# Fitting an Antibody Fv to Archaeal Rpo11

How can antibody loops cover exposed hydrophobic side chains while also satisfying the charged and polar groups around them? That is the problem posed by this site on Rpo11, a DNA-directed RNA polymerase subunit from a Nitrososphaerales archaeon. The surface spans strands, loops and a helix, mixing greasy patches with lysines, histidines and carboxylates.

Target sequence: MMPNYLSKKDDVLEVRFVNEDIALADILHHELLKDEKVIFAGVAPSHPLLAENKLIIQSKGDPTKILLRSVERALATIKEMLDKTESILGKRGV

Starting Fv: VH: QVQLVQSGAEVKKPGSSVKVSCKASGGSFSYYLISWVRQAPGQGLEWMGSIFPGYDYLNYAQKFQGRVTITADESTSTAYMELSSLRSEDTAVYYCARNDDPESVHWGQGTLVTVSS VL: DIQMTQSPSSVSASVGDRVTITCRASQGDTYNLNWYQQKPGKAPKLLIYAASKLVSGVPSRFSGSGSGTDFTLTISSLQPEDFATYYCQQKYNTQTFGQGTKVEIK

Predicted structure:
Amino acid sequence: MMPNYLSKKDDVLEVRFVNEDIALADILHHELLKDEKVIFAGVAPSHPLLAENKLIIQSKGDPTKILLRSVERALATIKEMLDKTESILGKRGV
Amino acid sequence: QVQLVQSGAEVKKPGSSVKVSCKASGGSFSYYLISWVRQAPGQGLEWMGSIFPGYDYLNYAQKFQGRVTITADESTSTAYMELSSLRSEDTAVYYCARNDDPESVHWGQGTLVTVSS
Amino acid sequence: DIQMTQSPSSVSASVGDRVTITCRASQGDTYNLNWYQQKPGKAPKLLIYAASKLVSGVPSRFSGSGSGTDFTLTISSLQPEDFATYYCQQKYNTQTFGQGTKVEIK
């Protein structure tokens, strides 16, 4: 997932992404809701005529830092799943 | 200080619509999530939907999808909730609420809507 | 939408008793869970946010715990002013409340 647009005003961060990235945005949304400083995090259509969605983050403190640590938690989770999958499957296809 | 002031009590007939207003004072209206929550007599709290005016965010509870319309007027700092096709079970106190930070929620005074024949 | 199931629906207890209220989410990993106190004729008051964080000014006899799908509000020593109805609320993509738990003081 790569954001197409980032906008920050006061304590709110808006991230826009294409519809194909909605699953990755949902993972980040889930991690954001674990953060005690998050006032609101939500995913919504960006515009009815565009194939685009937005993730909106409002937080106490800097929402950019909140997003970055949520990304770090999401990456750690994915890495853990990768390691477990490799352990279960072994190195078959080498 | 944030205050949320709601429109007055209403009595409606089944099949009609009601529109409740919630005027916010203090702060930047467009940068706060406004939620609508109702409570029928003797019953629990029920979330209906939320609007984030400055970011065109709108989300409805599945139960109310198709009957509720939530809007906001940034120029008057007022959010609106309209519920259509009213039934007797829609008799409730309707609240607006706003989160300013994780430990601060501001509630309107509530608007009683009575649906009777 | 995530559903929140509270139990018990009511409890009668004496001053000084420990009261435990539980809340279960239909889907897991909800940390943005709030607990509210509501007295008759009043809007709800936030007690606990982020499952376990006590709001400034709320007495320390209130505590929250839990993660995933199962959450608990505890009142360690019930006081007369704690007569109220208590609600959990998840703030995932929706903001669903539990059905409430009425605490009555004998």
């Amino acid at each position: 997932m790569m954001p197409n647009y980032l906008s920050k005003k006061d304590d709110v961060l808006e991230v826009r992404f294409v519809n194909e990235d909605i699953a990755l945005a949902d993972i980040l949304h889930h991690e954001l809701l674990k953060d005690e400083k998050v006032i609101f995090a939500g995913v919504a259509p960006s515009h009815p005529l565009l194939a685009e969605n937005k993730l909106i983050i409002q937080s106490k403190g800097d929402p950019t830092k909140i997003l970055l640590r949520s990304v770090e938690r999401a990456l750690a989770t994915i890495k853990e799943m990768l390691d477990k999958t490799e352990s279960i499957l072994g190195k078959r296809g080498v | 200080q944030v205050q949320l002031v709601q429109s007055g009590a209403e009595v409606k007939k089944p099949g009609s619509s009601v529109k409740v207003s919630c005027k916010a004072s203090g702060g930047s209206f467009s940068y706060y999530l406004i939620s609508w929550v109702r409570q029928a007599p003797g019953q629990g709290l029920e979330w209906m939907g939320s609007i984030f005016p400055g970011y065109d965010y709108l989300n409805y509870a599945q139960k109310f999808q198709g009957r509720v319309t939530i809007t906001a007027d940034e120029s008057t700092s007022t959010a609106y909730m309209e519920l259509s096709s009213l039934r007797s079970e829609d008799t409730a106190v309707y609240y607006c609420a706003r989160n300013d930070d994780p430990e601060s929620v501001h509630w309107g005074q509530g608007t009683l809507v009575t649906v009777s024949s | 939408d995530i559903q929140m199931t509270q139990s018990p629906s009511s409890v009668s207890a004496s001053v000084g008793d420990r009261v435990t209220i539980t809340c279960r989410a239909s889907q897991g990993d909800t940390y943005n869970l709030n607990w509210y106190q509501q007295k008759p004729g009043k809007a709800p008051k936030l007690l606990i946010y982020a499952a376990s964080k006590l709001v400034s000014g709320v007495p320390s006899r209130f505590s929250g715990s839990g993660s995933g799908t199962d959450f608990t509000l505890t009142i360690s020593s019930l006081q007369p002013e704690d007569f109220a109805t208590y609600y959990c609320q998840q703030k995932y993509n929706t903001q669903t409340f539990g059905q409430g738990t009425k605490v009555e003081i004998k």

All structures here are predicted, and every change in binding is a model's assessment of those structures, not a measurement. Numbering runs sequentially along each chain. Antibody residues are marked VH or VL, and unmarked residues belong to the target. Each mutant is built on, and compared with, the current lead, initially the starting Fv.

## 1. VH Y32F

VH Tyr32, in CDR-H1, only grazes Gln58. Removing its hydroxyl is predicted to be harmless, and the lead is unchanged. Phenylalanine makes the same marginal contact, suggesting that the hydroxyl contributes little.

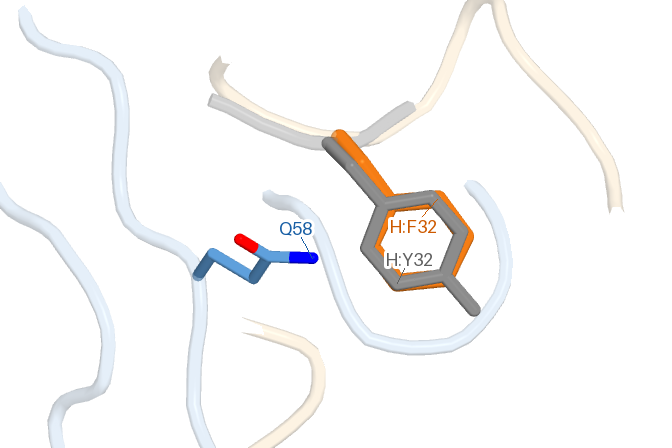
VH Y32F beside Gln58, with the old side chain gray, the new one orange and target residues blue, as in all close-ups. Only one of the repeated predictions is pictured each time, with dashes for its possible hydrogen bonds; the text counts only contacts that most of the models share.

## 2. VL Y92N

VL Tyr92, in CDR-L3, rests against Leu33 of the target helix. Asparagine is favored by the calculation, and this mutant becomes the current lead. The smaller residue still meets Leu33, while VH Asn99 gains contact with Ile39. Removing a bulky ring may let the loops settle more comfortably.

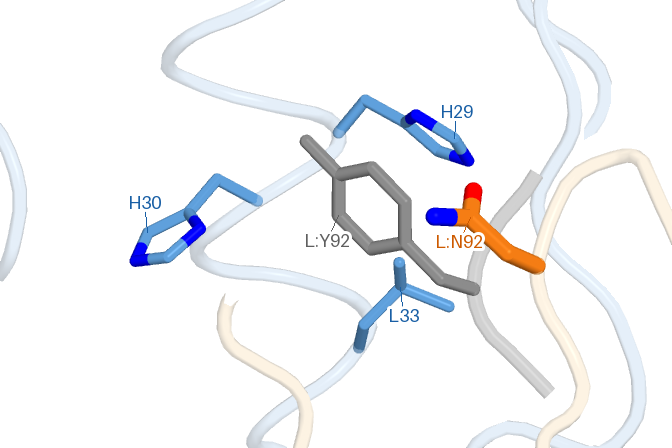
VL Y92N with His29, His30 and Leu33.

## 3. VL T30L/N93E

VL Thr30, in CDR-L1, brushes Leu33, and VL Asn93, in CDR-L3, hydrogen-bonds to the backbone of Val43. The pair is predicted to leave binding about the same and is not kept. Glutamate preserves the hydrogen bond and packs against His29 and Gly42, but leucine finds no stable partner. VL Asn32 also loses Leu33, so gains and losses may cancel.

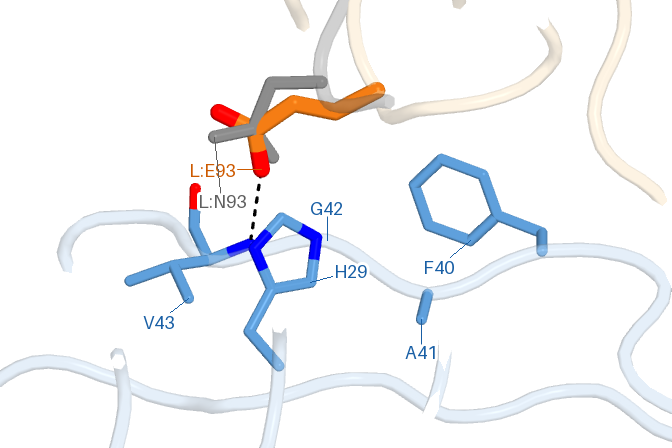
VL N93E with His29, Phe40, Ala41, Gly42 and Val43.

## 4. VH D101W

VH Asp101, in CDR-H3, forms a salt bridge with Lys60. The tryptophan mutant is predicted to bind far worse and is discarded. The model cannot place it reliably, so its contacts are unknown. Losing the charge pair, accommodating a large indole, or both could be responsible.

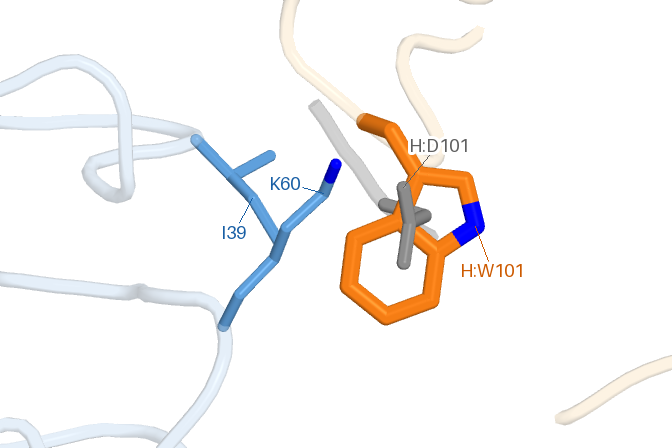
VH D101W with Ile39 and Lys60.

## 5. VH F52Y and VL N93K

VH Phe52, in CDR-H2, lies on Val12, Phe40 and Ile56, while VL Asn93 bonds to the Val43 backbone. This mutant underperforms in silico and is set aside. Tyrosine keeps Phe40 and hydrogen-bonds to Gln58, but loses Val12 and Ile56. Lysine trades the backbone bond for a salt bridge with Asp26 and packing on His29. The new polar contacts apparently fail to repay the losses, though neither substitution can be blamed individually.

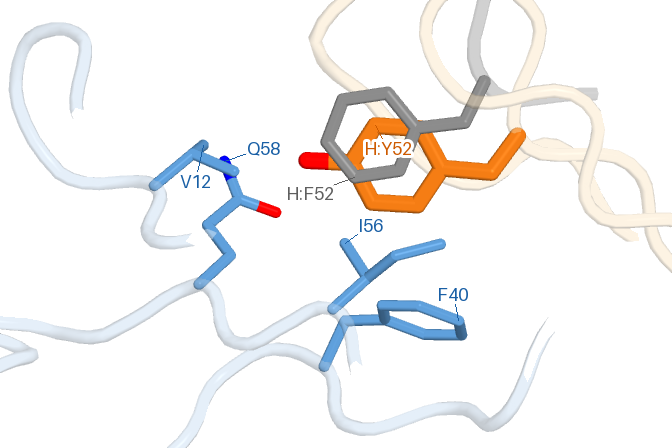
VH F52Y with Val12, Phe40, Ile56 and Gln58.

## 6. VL K91P

VL Lys91, in CDR-L3, lightly touches Leu33 and Ile39. Proline is predicted to weaken binding, so lysine stays. Only the faint Leu33 contact survives, while VH Asn99 loses Ile39 and VL Lys53 stops packing against Glu36. Proline restricts the backbone and removes its amide hydrogen, which may disturb the loop and its neighbors.

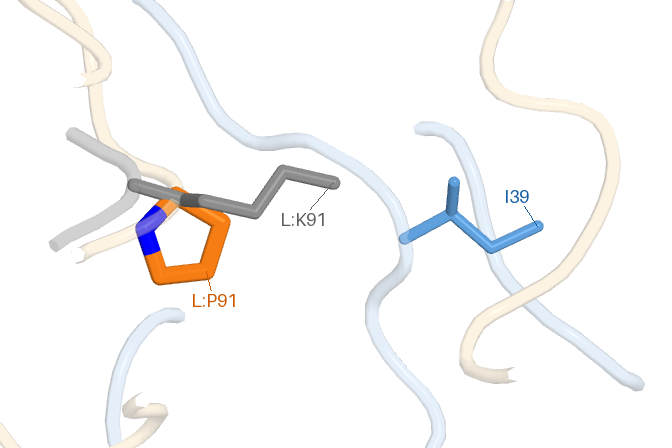
VL K91P with Ile39.

## 7. VL D29N

VL Asp29, in CDR-L1, both packs against and hydrogen-bonds to His30. The calculation is essentially indifferent to asparagine, and aspartate is retained. The amide keeps the packing without the hydrogen bond, suggesting that this particular bond is dispensable.

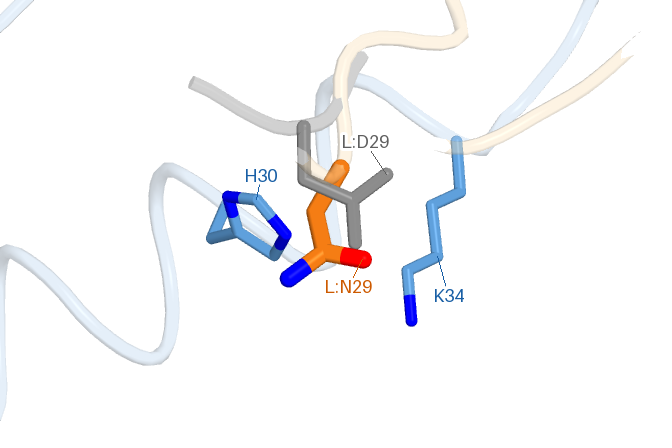
VL D29N with His30 and Lys34.

## 8. VL Y31P

VL Tyr31, in CDR-L1, leans on Lys34. The proline mutant is predicted to bind better and becomes the current lead. Its compact ring contacts His30, Leu33 and Lys34, although VL Asn92 loosens from Leu33 and VH Asn99 from Ile39. Proline probably fits the helix surface more closely and may also steady the loop.

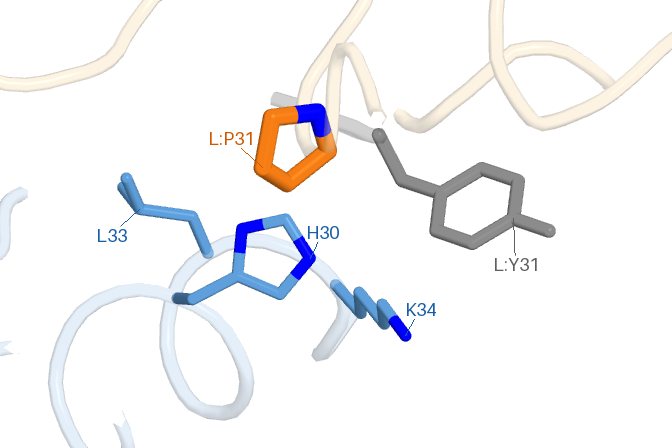
VL Y31P with His30, Leu33 and Lys34.

## 9. VH L33V

VH Leu33, in CDR-H1, packs against the target's Phe40. Valine is predicted to be helpful and is carried forward. It meets the same ring, so the contacts do not explain the gain. The shorter hydrophobic side chain may simply fit with less strain.

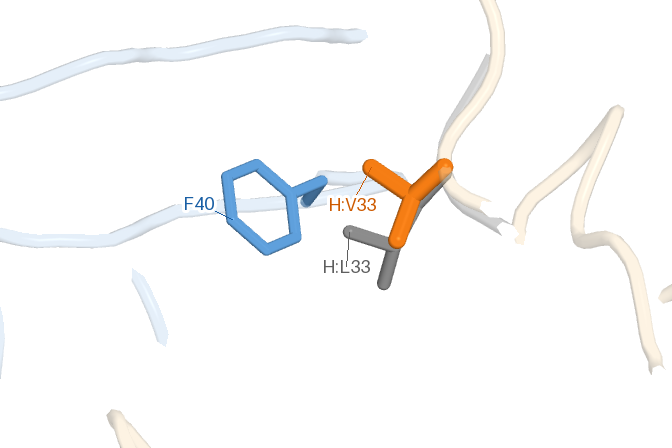
VH L33V with Phe40.

## 10. VL N92L

In the current lead, VL Asn92 just skims His29 and Leu33. Leucine is disfavored by the calculation and is not adopted. It packs against His30 and Leu33, while VL Asp29 exchanges its side-chain hydrogen bond to His30 for a backbone one. Like the original tyrosine, leucine may bring too much hydrophobic bulk here: added contact need not mean better fit.

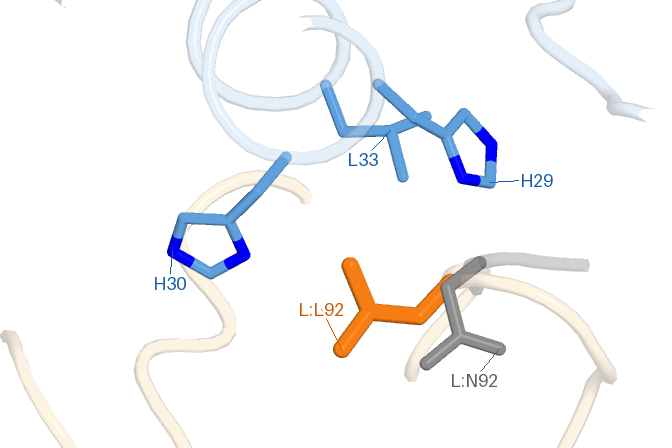
VL N92L with His29, His30 and Leu33.

## 11. VL D29L

VL Asp29 still packs against His30 and hydrogen-bonds to it. Leucine is predicted to be harmful, leaving the lead unchanged. It scarcely reaches His30, and VL Lys53 loses its packing on Glu36. Since asparagine is tolerated, the position seems to need a polar group that stays against the histidine.

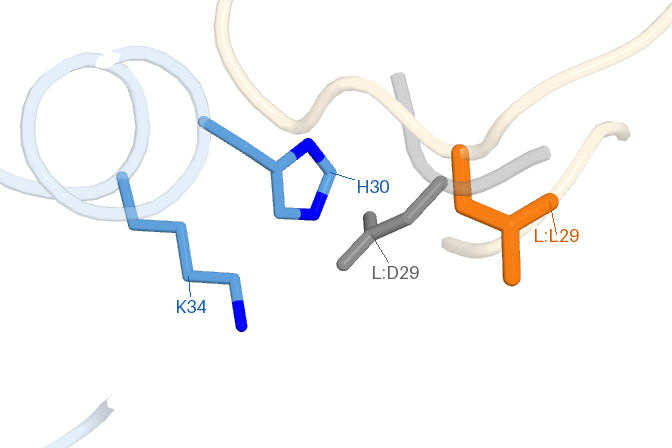
VL D29L with His30 and Lys34.

## 12. VH Y55S

VH Tyr55, in CDR-H2, covers Val12, Glu14 and Ile56, and its backbone hydrogen-bonds to Lys54. The serine mutant is predicted to bind worse and is dropped. Serine retains the backbone bond and Ile56 contact and adds a hydrogen bond to Glu14, but leaves Val12. An exposed hydrogen bond, competing with water, is probably poor compensation for the ring's broad coverage.

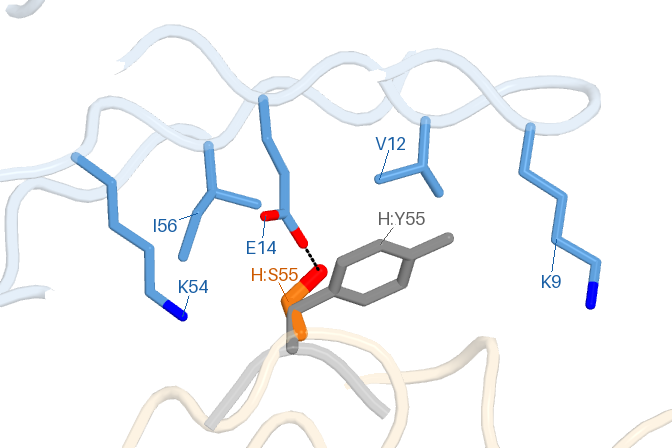
VH Y55S with Lys9, Val12, Glu14, Lys54 and Ile56.

## 13. VH D56Y and VL P31M

VH Asp56, in CDR-H2, has only a glancing contact with Lys54, while VL Pro31 sits against His30, Leu33 and Lys34. Together the substitutions are disfavored by the calculation, and neither is kept. Tyrosine remains marginal. Methionine keeps Lys34 but gives up packing on His30 and Leu33, as VL residues 30 to 32 form hydrogen bonds to the Leu33 backbone. Losing proline's fit is a plausible cause, but the VH change may contribute.

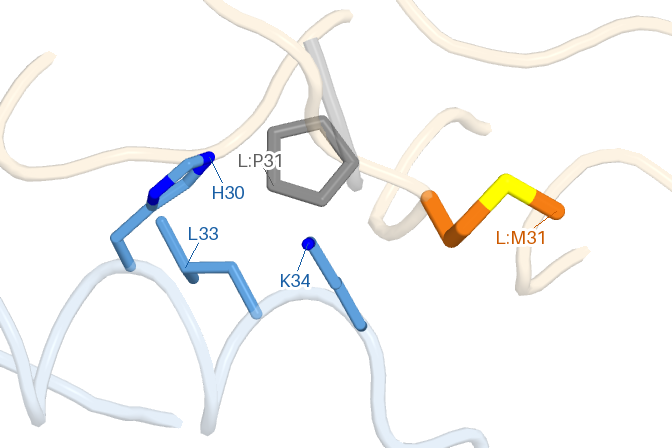
VL P31M with His30, Leu33 and Lys34.

## 14. VH Y31N and VL N32A

VH Tyr31, in CDR-H1, packs against and hydrogen-bonds to Lys9, and its backbone bonds to Gln58. VL Asn32, in CDR-L1, contacts Leu33. The double mutant outperforms the current lead in silico and replaces it. VH Asn31 exchanges Lys9 for a hydrogen bond to Asp11 while keeping Gln58. VL Ala32 stays on Leu33, and the framework residue VL Tyr49 gains contact with Glu36. An amide may suit the polar edge, and a methyl group the leucine, but their contributions cannot be separated.

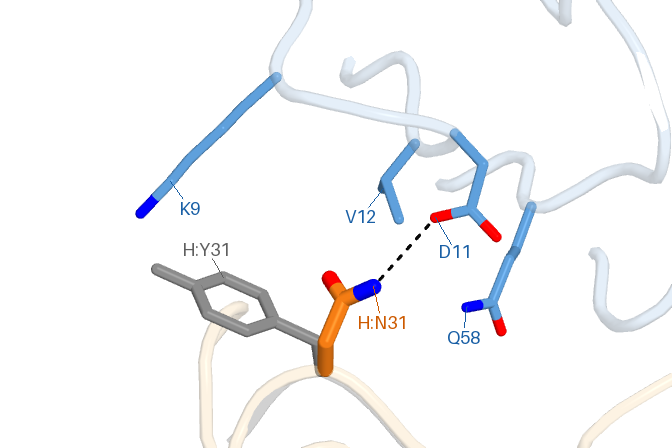
VH Y31N with Lys9, Asp11, Val12 and Gln58.

## 15. VL D29N

In this lead, VL Asp29 forms a salt bridge with Lys34 besides its His30 contacts. Asparagine is again predicted to be harmless, and is not carried forward. It loses the salt bridge but packs against His30 with a backbone hydrogen bond. The negative charge therefore appears optional.

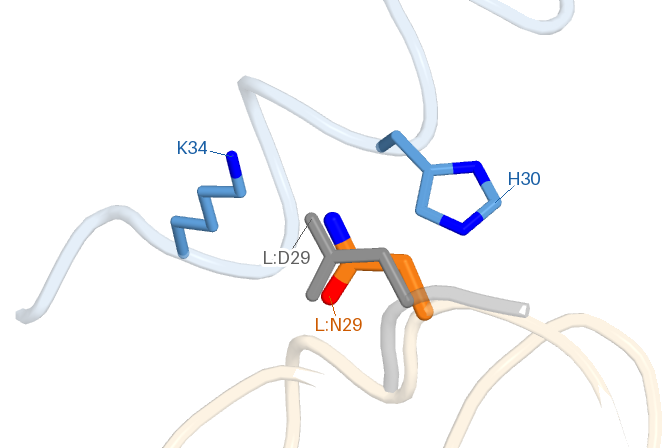
VL D29N with His30 and Lys34.

## 16. VL N92S

VL Asn92 remains at the fringe of His29 and Leu33. Serine is predicted to make little difference, so asparagine stays. The same faint contacts persist, although VL Pro31 loses Lys34. Taken with tyrosine and leucine, this suggests a preference for small polar residues.

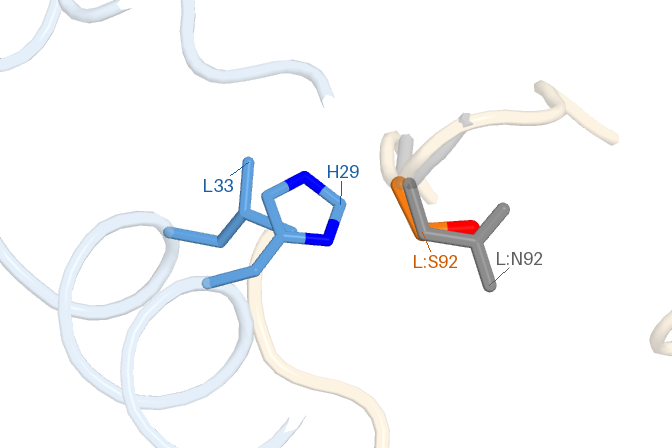
VL N92S with His29 and Leu33.

## 17. VH F52L

VH Phe52 now packs against Phe40 and Ile56. Leucine is predicted to weaken binding greatly and is not adopted. It loses Phe40 and hardly reaches Ile56, and neighboring VH Tyr55 loses Ile56 too. Hydrophobicity alone seems insufficient: the flat ring probably fills this patch and supports the surrounding loop.

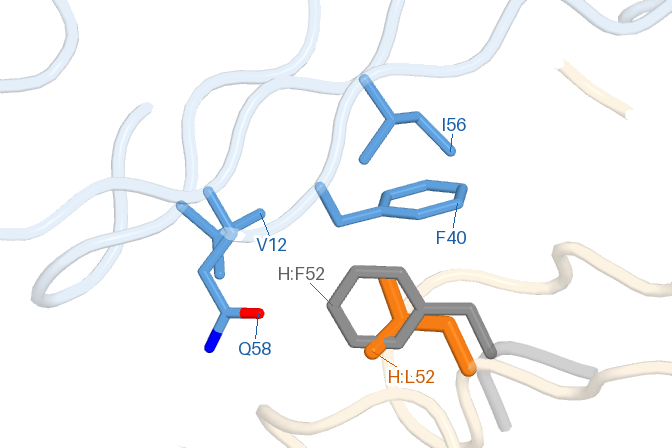
VH F52L with Val12, Phe40, Ile56 and Gln58.

## The resulting design

The best design overall is mutant 14, carrying VH Y31N/L33V and VL Y31P/N32A/Y92N. It is predicted to bind far better than the starting Fv, although its modelled interface is only moderately confident.

Final Fv: VH: QVQLVQSGAEVKKPGSSVKVSCKASGGSFSNYVISWVRQAPGQGLEWMGSIFPGYDYLNYAQKFQGRVTITADESTSTAYMELSSLRSEDTAVYYCARNDDPESVHWGQGTLVTVSS VL: DIQMTQSPSSVSASVGDRVTITCRASQGDTPALNWYQQKPGKAPKLLIYAASKLVSGVPSRFSGSGSGTDFTLTISSLQPEDFATYYCQQKNNTQTFGQGTKVEIK

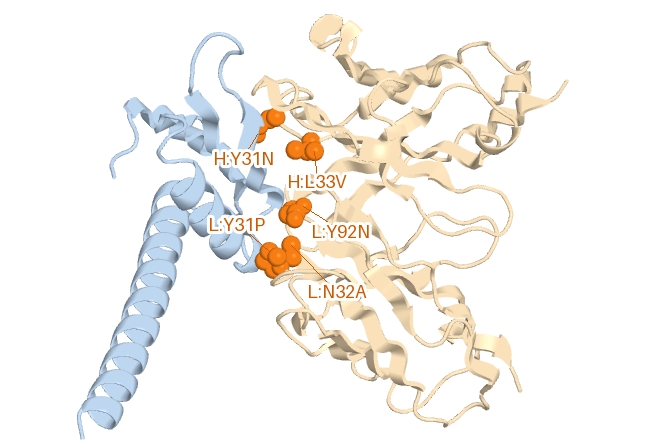
The final complex, with the target pale blue, the Fv pale orange and side chains that differ from the start as orange spheres.

## What this target asks of a binder

On the strands, the predictions favor aromatic coverage of Val12, Phe40 and Ile56. VH Phe52 and VH Tyr55 supply it, joined by the untested VH Tyr57, with compact VH Val33 against Phe40. At the polar edge, VH Asn31 bonds to Asp11 and Gln58. The calculation also supports keeping VH Asp101 opposite Lys60. VH Pro102 against Ile39 and VL Lys53 paired with Glu36 persist from the start, but neither is varied.

Along the helix, the predictions favor compact residues: VL Pro31 across His30, Leu33 and Lys34, a polar aspartate or asparagine at VL 29, and asparagine or serine at VL 92. VL Ala32 fits this pattern, though it is tested only in a pair.

The predictions argue against replacing the aromatics at VH 52 and 55 with smaller residues, and against tryptophan at VH 101, proline at VL 91, leucine at VL 29 and hydrophobic bulk at VL 92.